Engineer: The target is ATP synthase F1 subunit epsilon from Chloroflexota: MALRLEIIAAEKIIFEGEVESLVAPGIDGQLGILPKHATLITVLQAGELRYRTTGTGSDVQKLYINSGFLDVQADHVAALIEVTATE

The starting nanobody, numbered sequentially along its chain, is: QVQLVESGGGSVQAGGSLRLSCAASGRTSSIRLMAWFRQAPGKERENVAVIAWDGGNAYYAESVKGRFTISRDNAKNTVYLQMNSLKPEDTAVYYCAAFVSLFGSMLAARYYDYWGQGTQVTVSS

Modelled complex:
């Protein structure tokens, strides 16, 4: 059905909510996460984190990250990331 | 709740190698990441490498890529740092650390919950 996604940059919550899918920049390439995913902890490389929010019109949200890690348990995903601070 | 014990530090000539070990005990099932940090005199403690506890992918600081390898022995709850092609600027106290929370940053020392006591690495010219 949906994933519960939290995206955290240090002490700031960037996003918290339900998404249909998540694509993350894994060390060995793009990593796609759908609901009921197997348990996974993995380090992320620099690249684009993409997620599709639930609801009408299903918009893709994009966030460039410098590094991070992903903690996936079934329908719950936490992404703890490093972003470039600009201003 | 988690105890970390480092070993393997010492003195070597530039170009040499050392292998650090970090044995974890206690409630190790809570660990998400293991990392090595280092602190040289007069500098801030900095991340060297991070590995996912399940033995997956690893992150390396740019200054050590290609020279250092972090690895994990699943059977022994032990993480290693193989340090090759050592340089005098690698001289520091090296710390093993465990990340158990879902808060903060994997690169910042203040968010790591458990630490070893450190092991000195000295690289002479």
């Amino acid at each position: 059905m949906a994933l519960r996604l939290e995206i955290i940059a240090a002490e700031k919550i960037i996003f918290e909510g339900e998404v249909e899918s998540l694509v993350a920049p894994g060390i060995d390439g793009q990593l796609g996460i759908l609901p009921k995913h197997a348990t996974l902890i993995t380090v992320l490389q620099a690249g684009e984190l993409r997620y599709r929010t639930t609801g009408t019109g299903s918009d893709v949200q994009k966030l460039y990250i410098n590094s991070g890690f992903l903690d996936v348990q079934a329908d719950h995903v936490a992404a703890l990331i490093e972003v470039t601070a600009t201003e | 709740q988690v105890q970390l014990v480092e070993s393997g530090g010492g003195s070597v000539q530039a170009g040499g190698s050392l292998r650090l070990s970090c044995a974890a005990s206690g409630r190790t099932s809570s660990i998400r990441l293991m990392a090595w940090f280092r602190q040289a005199p007069g500098k801030e403690r900095e991340n060297v490498a991070v590995i996912a506890w399940d033995g997956g992918n690893a992150y390396y600081a740019e200054s050590v890529k290609g020279r250092f390898t972090i690895s994990r022995d699943n059977a022994k709850n032990t993480v290693y740092l193989q340090m090759n092609s050592l340089k005098p600027e690698d001289t520091a106290v090296y710390y093993c650390a465990a990340f158990v929370s879902l808060f903060g940053s994997m690169l910042a020392a203040r968010y790591y919950d458990y630490w070893g006591q450190g092991t000195q690495v000295t690289v002479s010219s």

Analyst: Every structure and binding outcome here is computed, not measured.

Engineer: Binder L33 in CDR1 rests on target F69, and L107 in CDR3 lies against target E82. Hypothetically, would L33F+L107T make binding worse or better?

Analyst: Far worse, by prediction. The mutant has no reliable placement on the target. Phenylalanine may be too bulky beside F69, though the shorter, polar threonine could also be responsible.

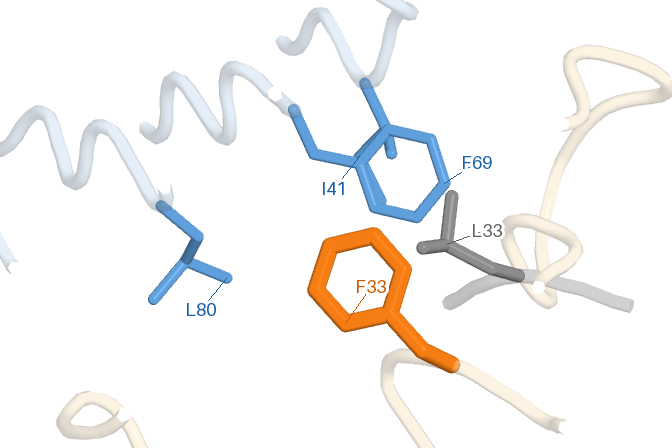
L33F near target I41, F69 and L80, with the old side chain gray, the new one orange and target residues blue. Only one of the repeated predictions is pictured each time, with dashes for its possible hydrogen bonds; the text goes by what most predictions agree on, which may be fewer bonds.

Engineer: Binder N57 in CDR2 touches target I27 and hydrogen-bonds to T42, while S105 in CDR3 hydrogen-bonds to target E82. Is N57F+S105N predicted to bind more strongly?

Analyst: No, it appears to bind far more weakly, and its position is uncertain. A phenylalanine side chain cannot hydrogen-bond to T42 and needs more room, which makes it a plausible cause.

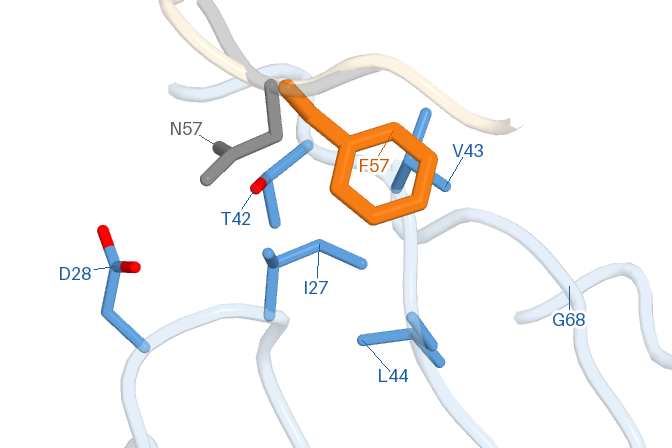
N57F, laid onto the parent's pose, near target I27, T42 and V43.

Engineer: Binder F103 in CDR3 lies against target E11, and N57 meets I27 and T42. True or false: N57S+F103Y would favor binding.

Analyst: True, as predicted, and this becomes the parent. S57 gives up I27 but keeps the T42 hydrogen bond, touches target V43 and hydrogen-bonds to its backbone. Y103 stays against E11, which gains a salt bridge from binder R110. The smaller serine may let CDR2 sit closer to the target strand, though either substitution could supply the gain.

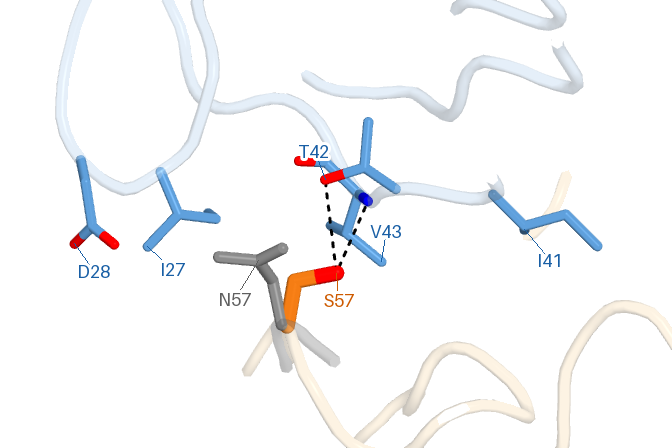
N57S near target I27, T42 and V43.

Engineer: Binder S57 holds T42 and V43, A58 grazes target I27 and V43, and L102 in CDR3 contacts target D71 and A78. Would S57T+A58V+L102V help or hurt?

Analyst: It is predicted to hurt badly, leaving no trustworthy binding geometry. Threonine keeps a hydroxyl, but all these replacements branch next to the backbone, which may crowd CDR2 or restrict the loops.

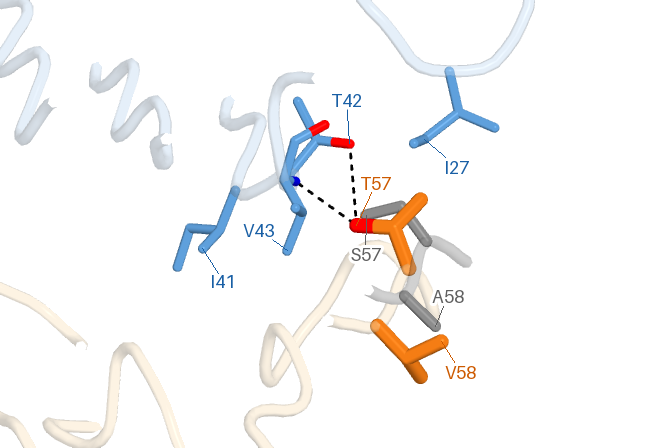
S57T and A58V near target I27, T42 and V43.

Engineer: Binder A52 in CDR2 sits against target I41, and Y103 against E11. Is A52V+Y103G expected to bind more strongly?

Analyst: No, far more weakly, with no convincing complex. Valine may not fit where alanine meets I41, and glycine both removes the ring and makes CDR3 more flexible.

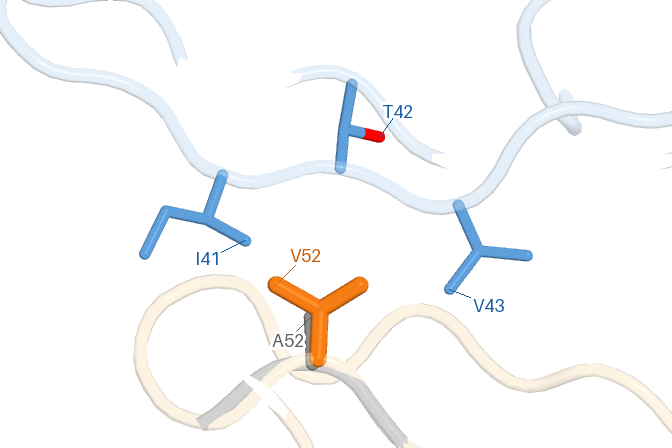
A52V, laid onto the parent's pose, near target I41, T42 and V43.

Engineer: True or false: S57V+Y103N, which changes the binder's partners for T42, V43 and E11, would favor binding.

Analyst: False; it would strongly disfavor binding in the prediction, which finds no dependable pose. Valine lacks serine's hydrogen-bonding hydroxyl, and asparagine offers much less surface than tyrosine. Either loss could matter.

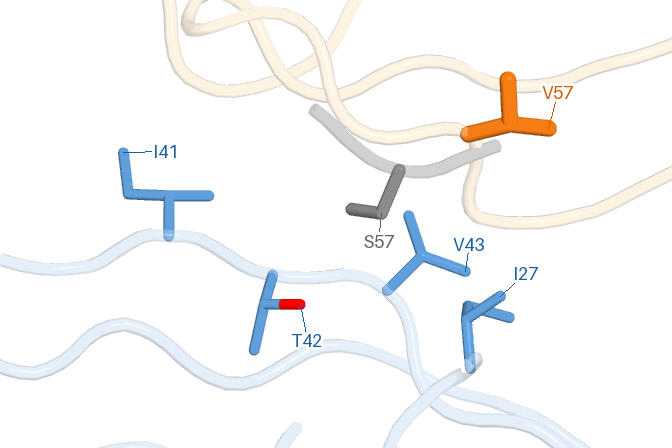
S57V, laid onto the parent's pose, near target I27, T42 and V43.

Engineer: Binder D54 in CDR2 brushes target I41, Y103 touches E11, and G104 makes a backbone-to-backbone hydrogen bond with target A10. Would D54G+Y103R+G104D be worse or better?

Analyst: Far worse, as modelled, and the binder cannot be placed with confidence. Arginine could in principle pair with E11, but aspartate brings negative charge to an acidic region and may disturb a backbone shape that suits glycine.

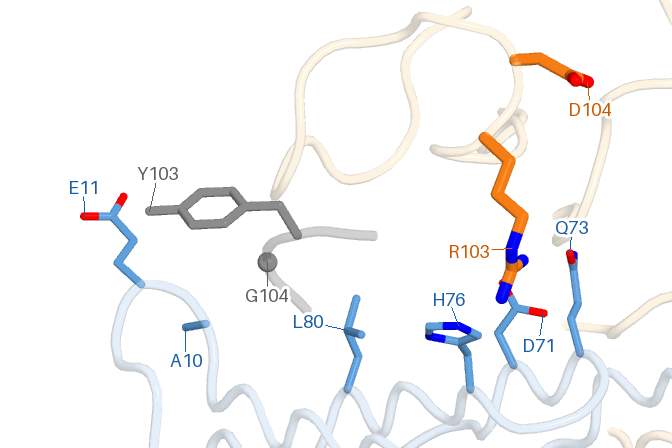
Y103R and G104D, laid onto the parent's pose, near target A10, E11 and L80.

Engineer: Binder F99 in CDR3 covers target F69 and L80, and Y103 meets E11. Is F99Q+Y103H predicted to bind more strongly?

Analyst: No, it appears to bind more weakly. Q99 and H103 only skim L80, leaving F69 and E11 behind. Elsewhere, binder D54 gains target I41 as R32 loses it, L102 shifts from A78 to L80, and Y111 reaches A10. These adjustments apparently cannot replace the large rings, and polar glutamine is a poor match for the hydrophobic F69 and L80.

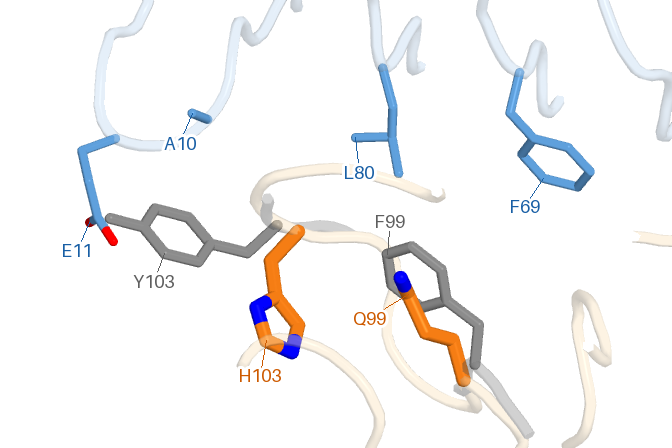
F99Q and Y103H near target E11, F69 and L80.

Engineer: Binder R32 in CDR1 touches I41 and forms a salt bridge with target D71, while A52 also meets I41. True or false: R32V+A52Y would favor binding.

Analyst: False; predicted binding falls sharply, and no clear pose emerges. Valine cannot make the salt bridge, and tyrosine probably overfills the space beside I41. Their effects cannot be separated.

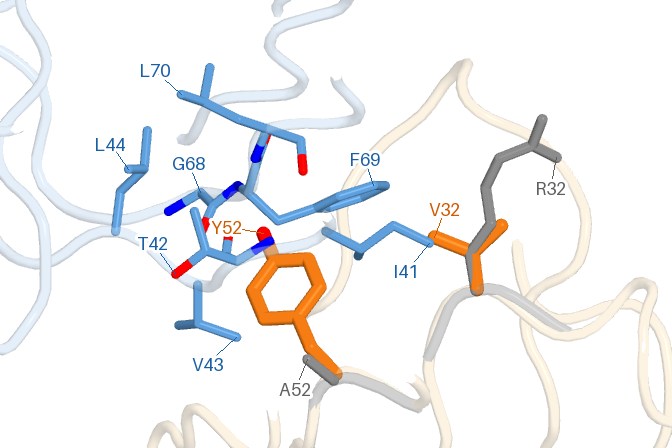
R32V and A52Y, laid onto the parent's pose, near target I41, V43 and F69.

Engineer: In CDR3, L102 contacts target D71 and A78, M106 lies over target G68 and F69, and Y111 touches and hydrogen-bonds to E11. Would L102Y+M106F+Y111G help or hurt?

Analyst: It is expected to hurt greatly, with the binder's position unresolved. Glycine erases tyrosine's side-chain hold on E11, and the new rings may fit less easily than leucine and flexible methionine.

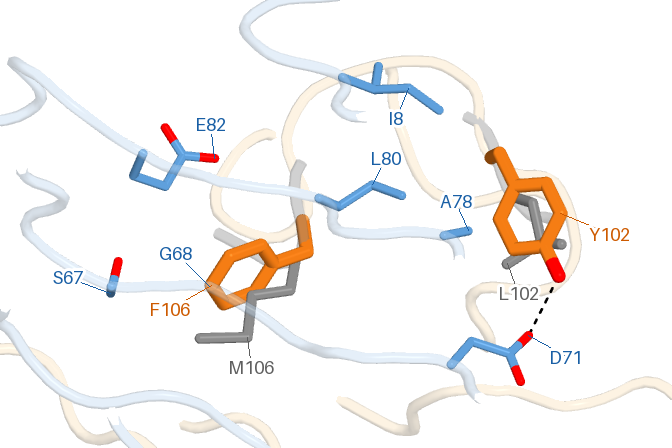
L102Y and M106F near target G68, D71, A78 and L80.

Engineer: Binder L102 meets D71 and A78, Y103 meets E11, and S105 touches A10 and hydrogen-bonds to E82. Is L102R+Y103F+S105N predicted to bind more strongly?

Analyst: Yes, it appears to, and it becomes the parent. R102 forms a salt bridge with target E6, F103 spreads across target I8, E11 and I13, and binder R32 gains F69. N105 only grazes E82, while binder Y59 and L107 lose target S67 and E82, respectively.

The charge pair and wider hydrophobic contact plausibly outweigh those losses, though no substitution is isolated. The starting F103 lay only against E11, so its new reach probably depends on its surroundings. S105N also appeared with N57F, which suggests that N57F caused that earlier drop.

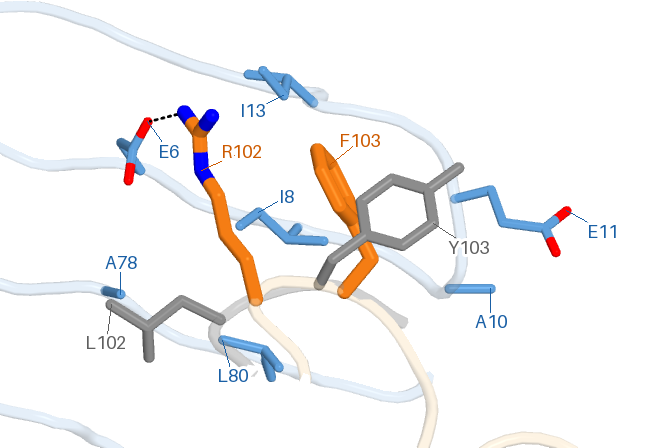
L102R and Y103F near target E6, I8, E11 and I13.

Engineer: Binder F99 covers F69 and L80, and M106 now lies over V43 and G68. True or false: F99W+M106F would favor binding.

Analyst: False; it is predicted to disfavor binding strongly. W99 keeps F69 but loses L80, and F106 moves onto target S67, G68 and F69. Binder R32 loses F69, and F103 loses E11 and I13. The extra bulk seems to displace useful neighbors.

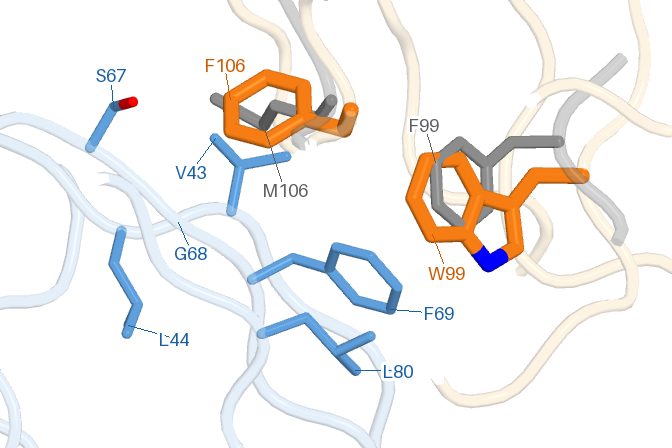
F99W and M106F near target V43, G68, F69 and L80.

Engineer: Binder L33 rests on F69, and N105 lightly touches E82. Would L33W+N105H be worse or better?

Analyst: Far worse, by prediction, without a credible bound arrangement. Together with the L33F mutant, this hints that a ring crowds position 33, although histidine may contribute.

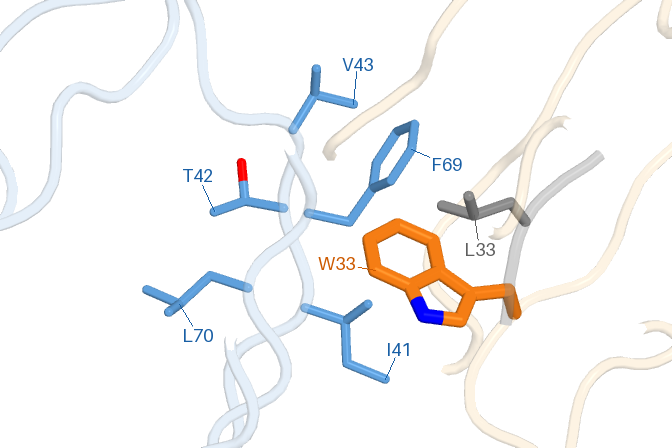
L33W near target I41, V43 and F69.

Engineer: Binder A52 meets I41, S57 hydrogen-bonds to the V43 backbone, and N105 grazes E82. Is A52L+S57V+N105K expected to bind more strongly?

Analyst: No, far more weakly, and the pose is unreliable. Lysine could complement E82, but any benefit is probably swamped by enlarging position 52 and removing the hydroxyl at 57.

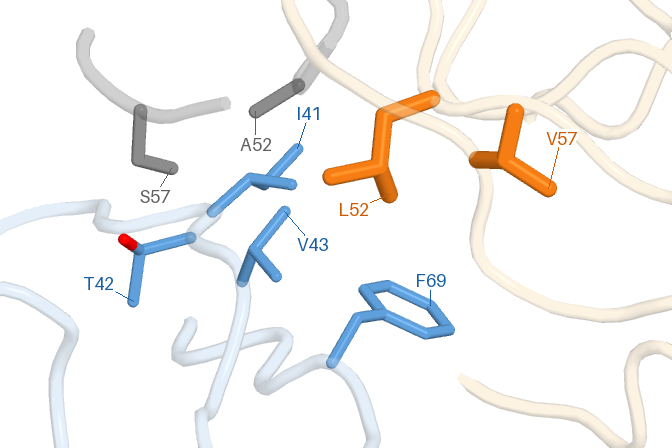
A52L and S57V near target I41, T42 and V43.

Engineer: Binder G104 hydrogen-bonds backbone to backbone with A10, and N105 sits by E82. True or false: G104A+N105D would favor binding.

Analyst: False; modelled binding is much poorer, with no settled placement. Even a methyl group might upset the close approach to A10, and aspartate may repel E82.

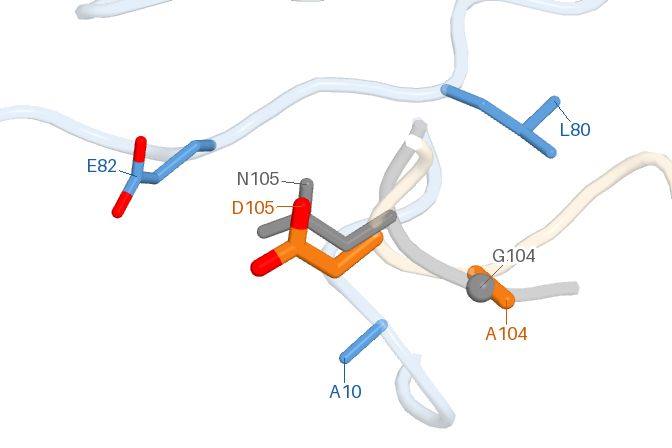
G104A and N105D, laid onto the parent's pose, near target A10, L80 and E82.

Engineer: Binder L33 contacts F69, and Y59 in CDR2 just brushes V43. Would L33K+Y59A help or hurt?

Analyst: It is predicted to hurt severely, and the binder adopts a different pose. K33 touches I41, forms a salt bridge with D71 and hydrogen-bonds to target Q73, while A59 meets F69. Those contacts look attractive and do not explain the drop, but they probably fail to replace the parent's overall fit.

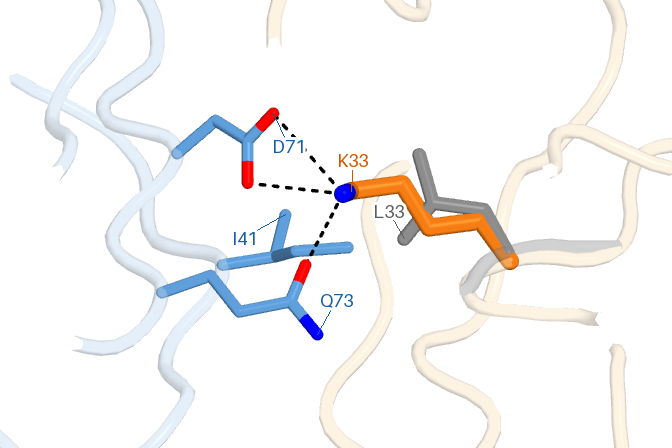
L33K near target I41, D71 and Q73, with the old binder laid onto the new pose.

Engineer: Which design comes out best overall?

Analyst: The one carrying N57S+L102R+S105N, with position 103 back at phenylalanine. It is predicted to bind far better than the start, through a confidently modelled interface: QVQLVESGGGSVQAGGSLRLSCAASGRTSSIRLMAWFRQAPGKERENVAVIAWDGGSAYYAESVKGRFTISRDNAKNTVYLQMNSLKPEDTAVYYCAAFVSRFGNMLAARYYDYWGQGTQVTVSS

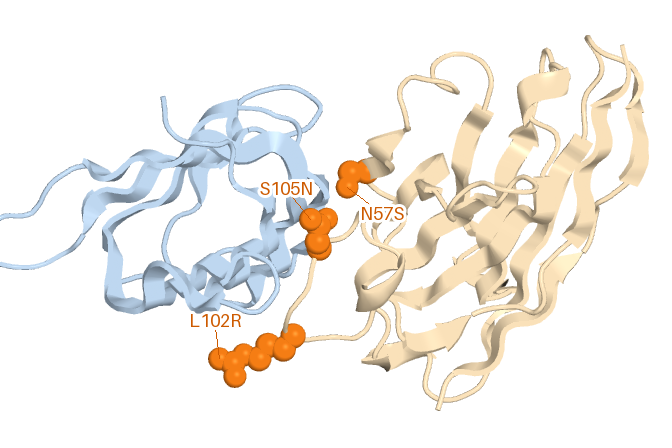
The final complex, with the target pale blue, the binder pale orange and side chains that differ from the start as orange spheres.

Engineer: What does this target want from a binder?

Analyst: The predictions favor moderately sized hydrophobic side chains over its exposed strands: binder L33 and F99 on target F69, with F99 also covering L80, and flexible M106 over V43 and G68. They favor an aromatic residue at binder 103, with phenylalanine reaching target I8, E11 and I13.

The target's acidic residues suit charged or hydrogen-bonding partners: binder R32 for D71, R102 for E6, and Y111 for E11. Close approaches suit small residues: binder A52 against target I41, S57 at the V43 backbone, and G104 at the A10 backbone. A hydrogen bond from position 105 to E82 appears dispensable.

The predictions disfavor larger side chains at binder 33, 52, 57, 99, 104 and 106, losing the six-membered ring at 103, and adding negative charge at 104 or 105. Every mutant combines substitutions, so these preferences remain inferences from the pattern.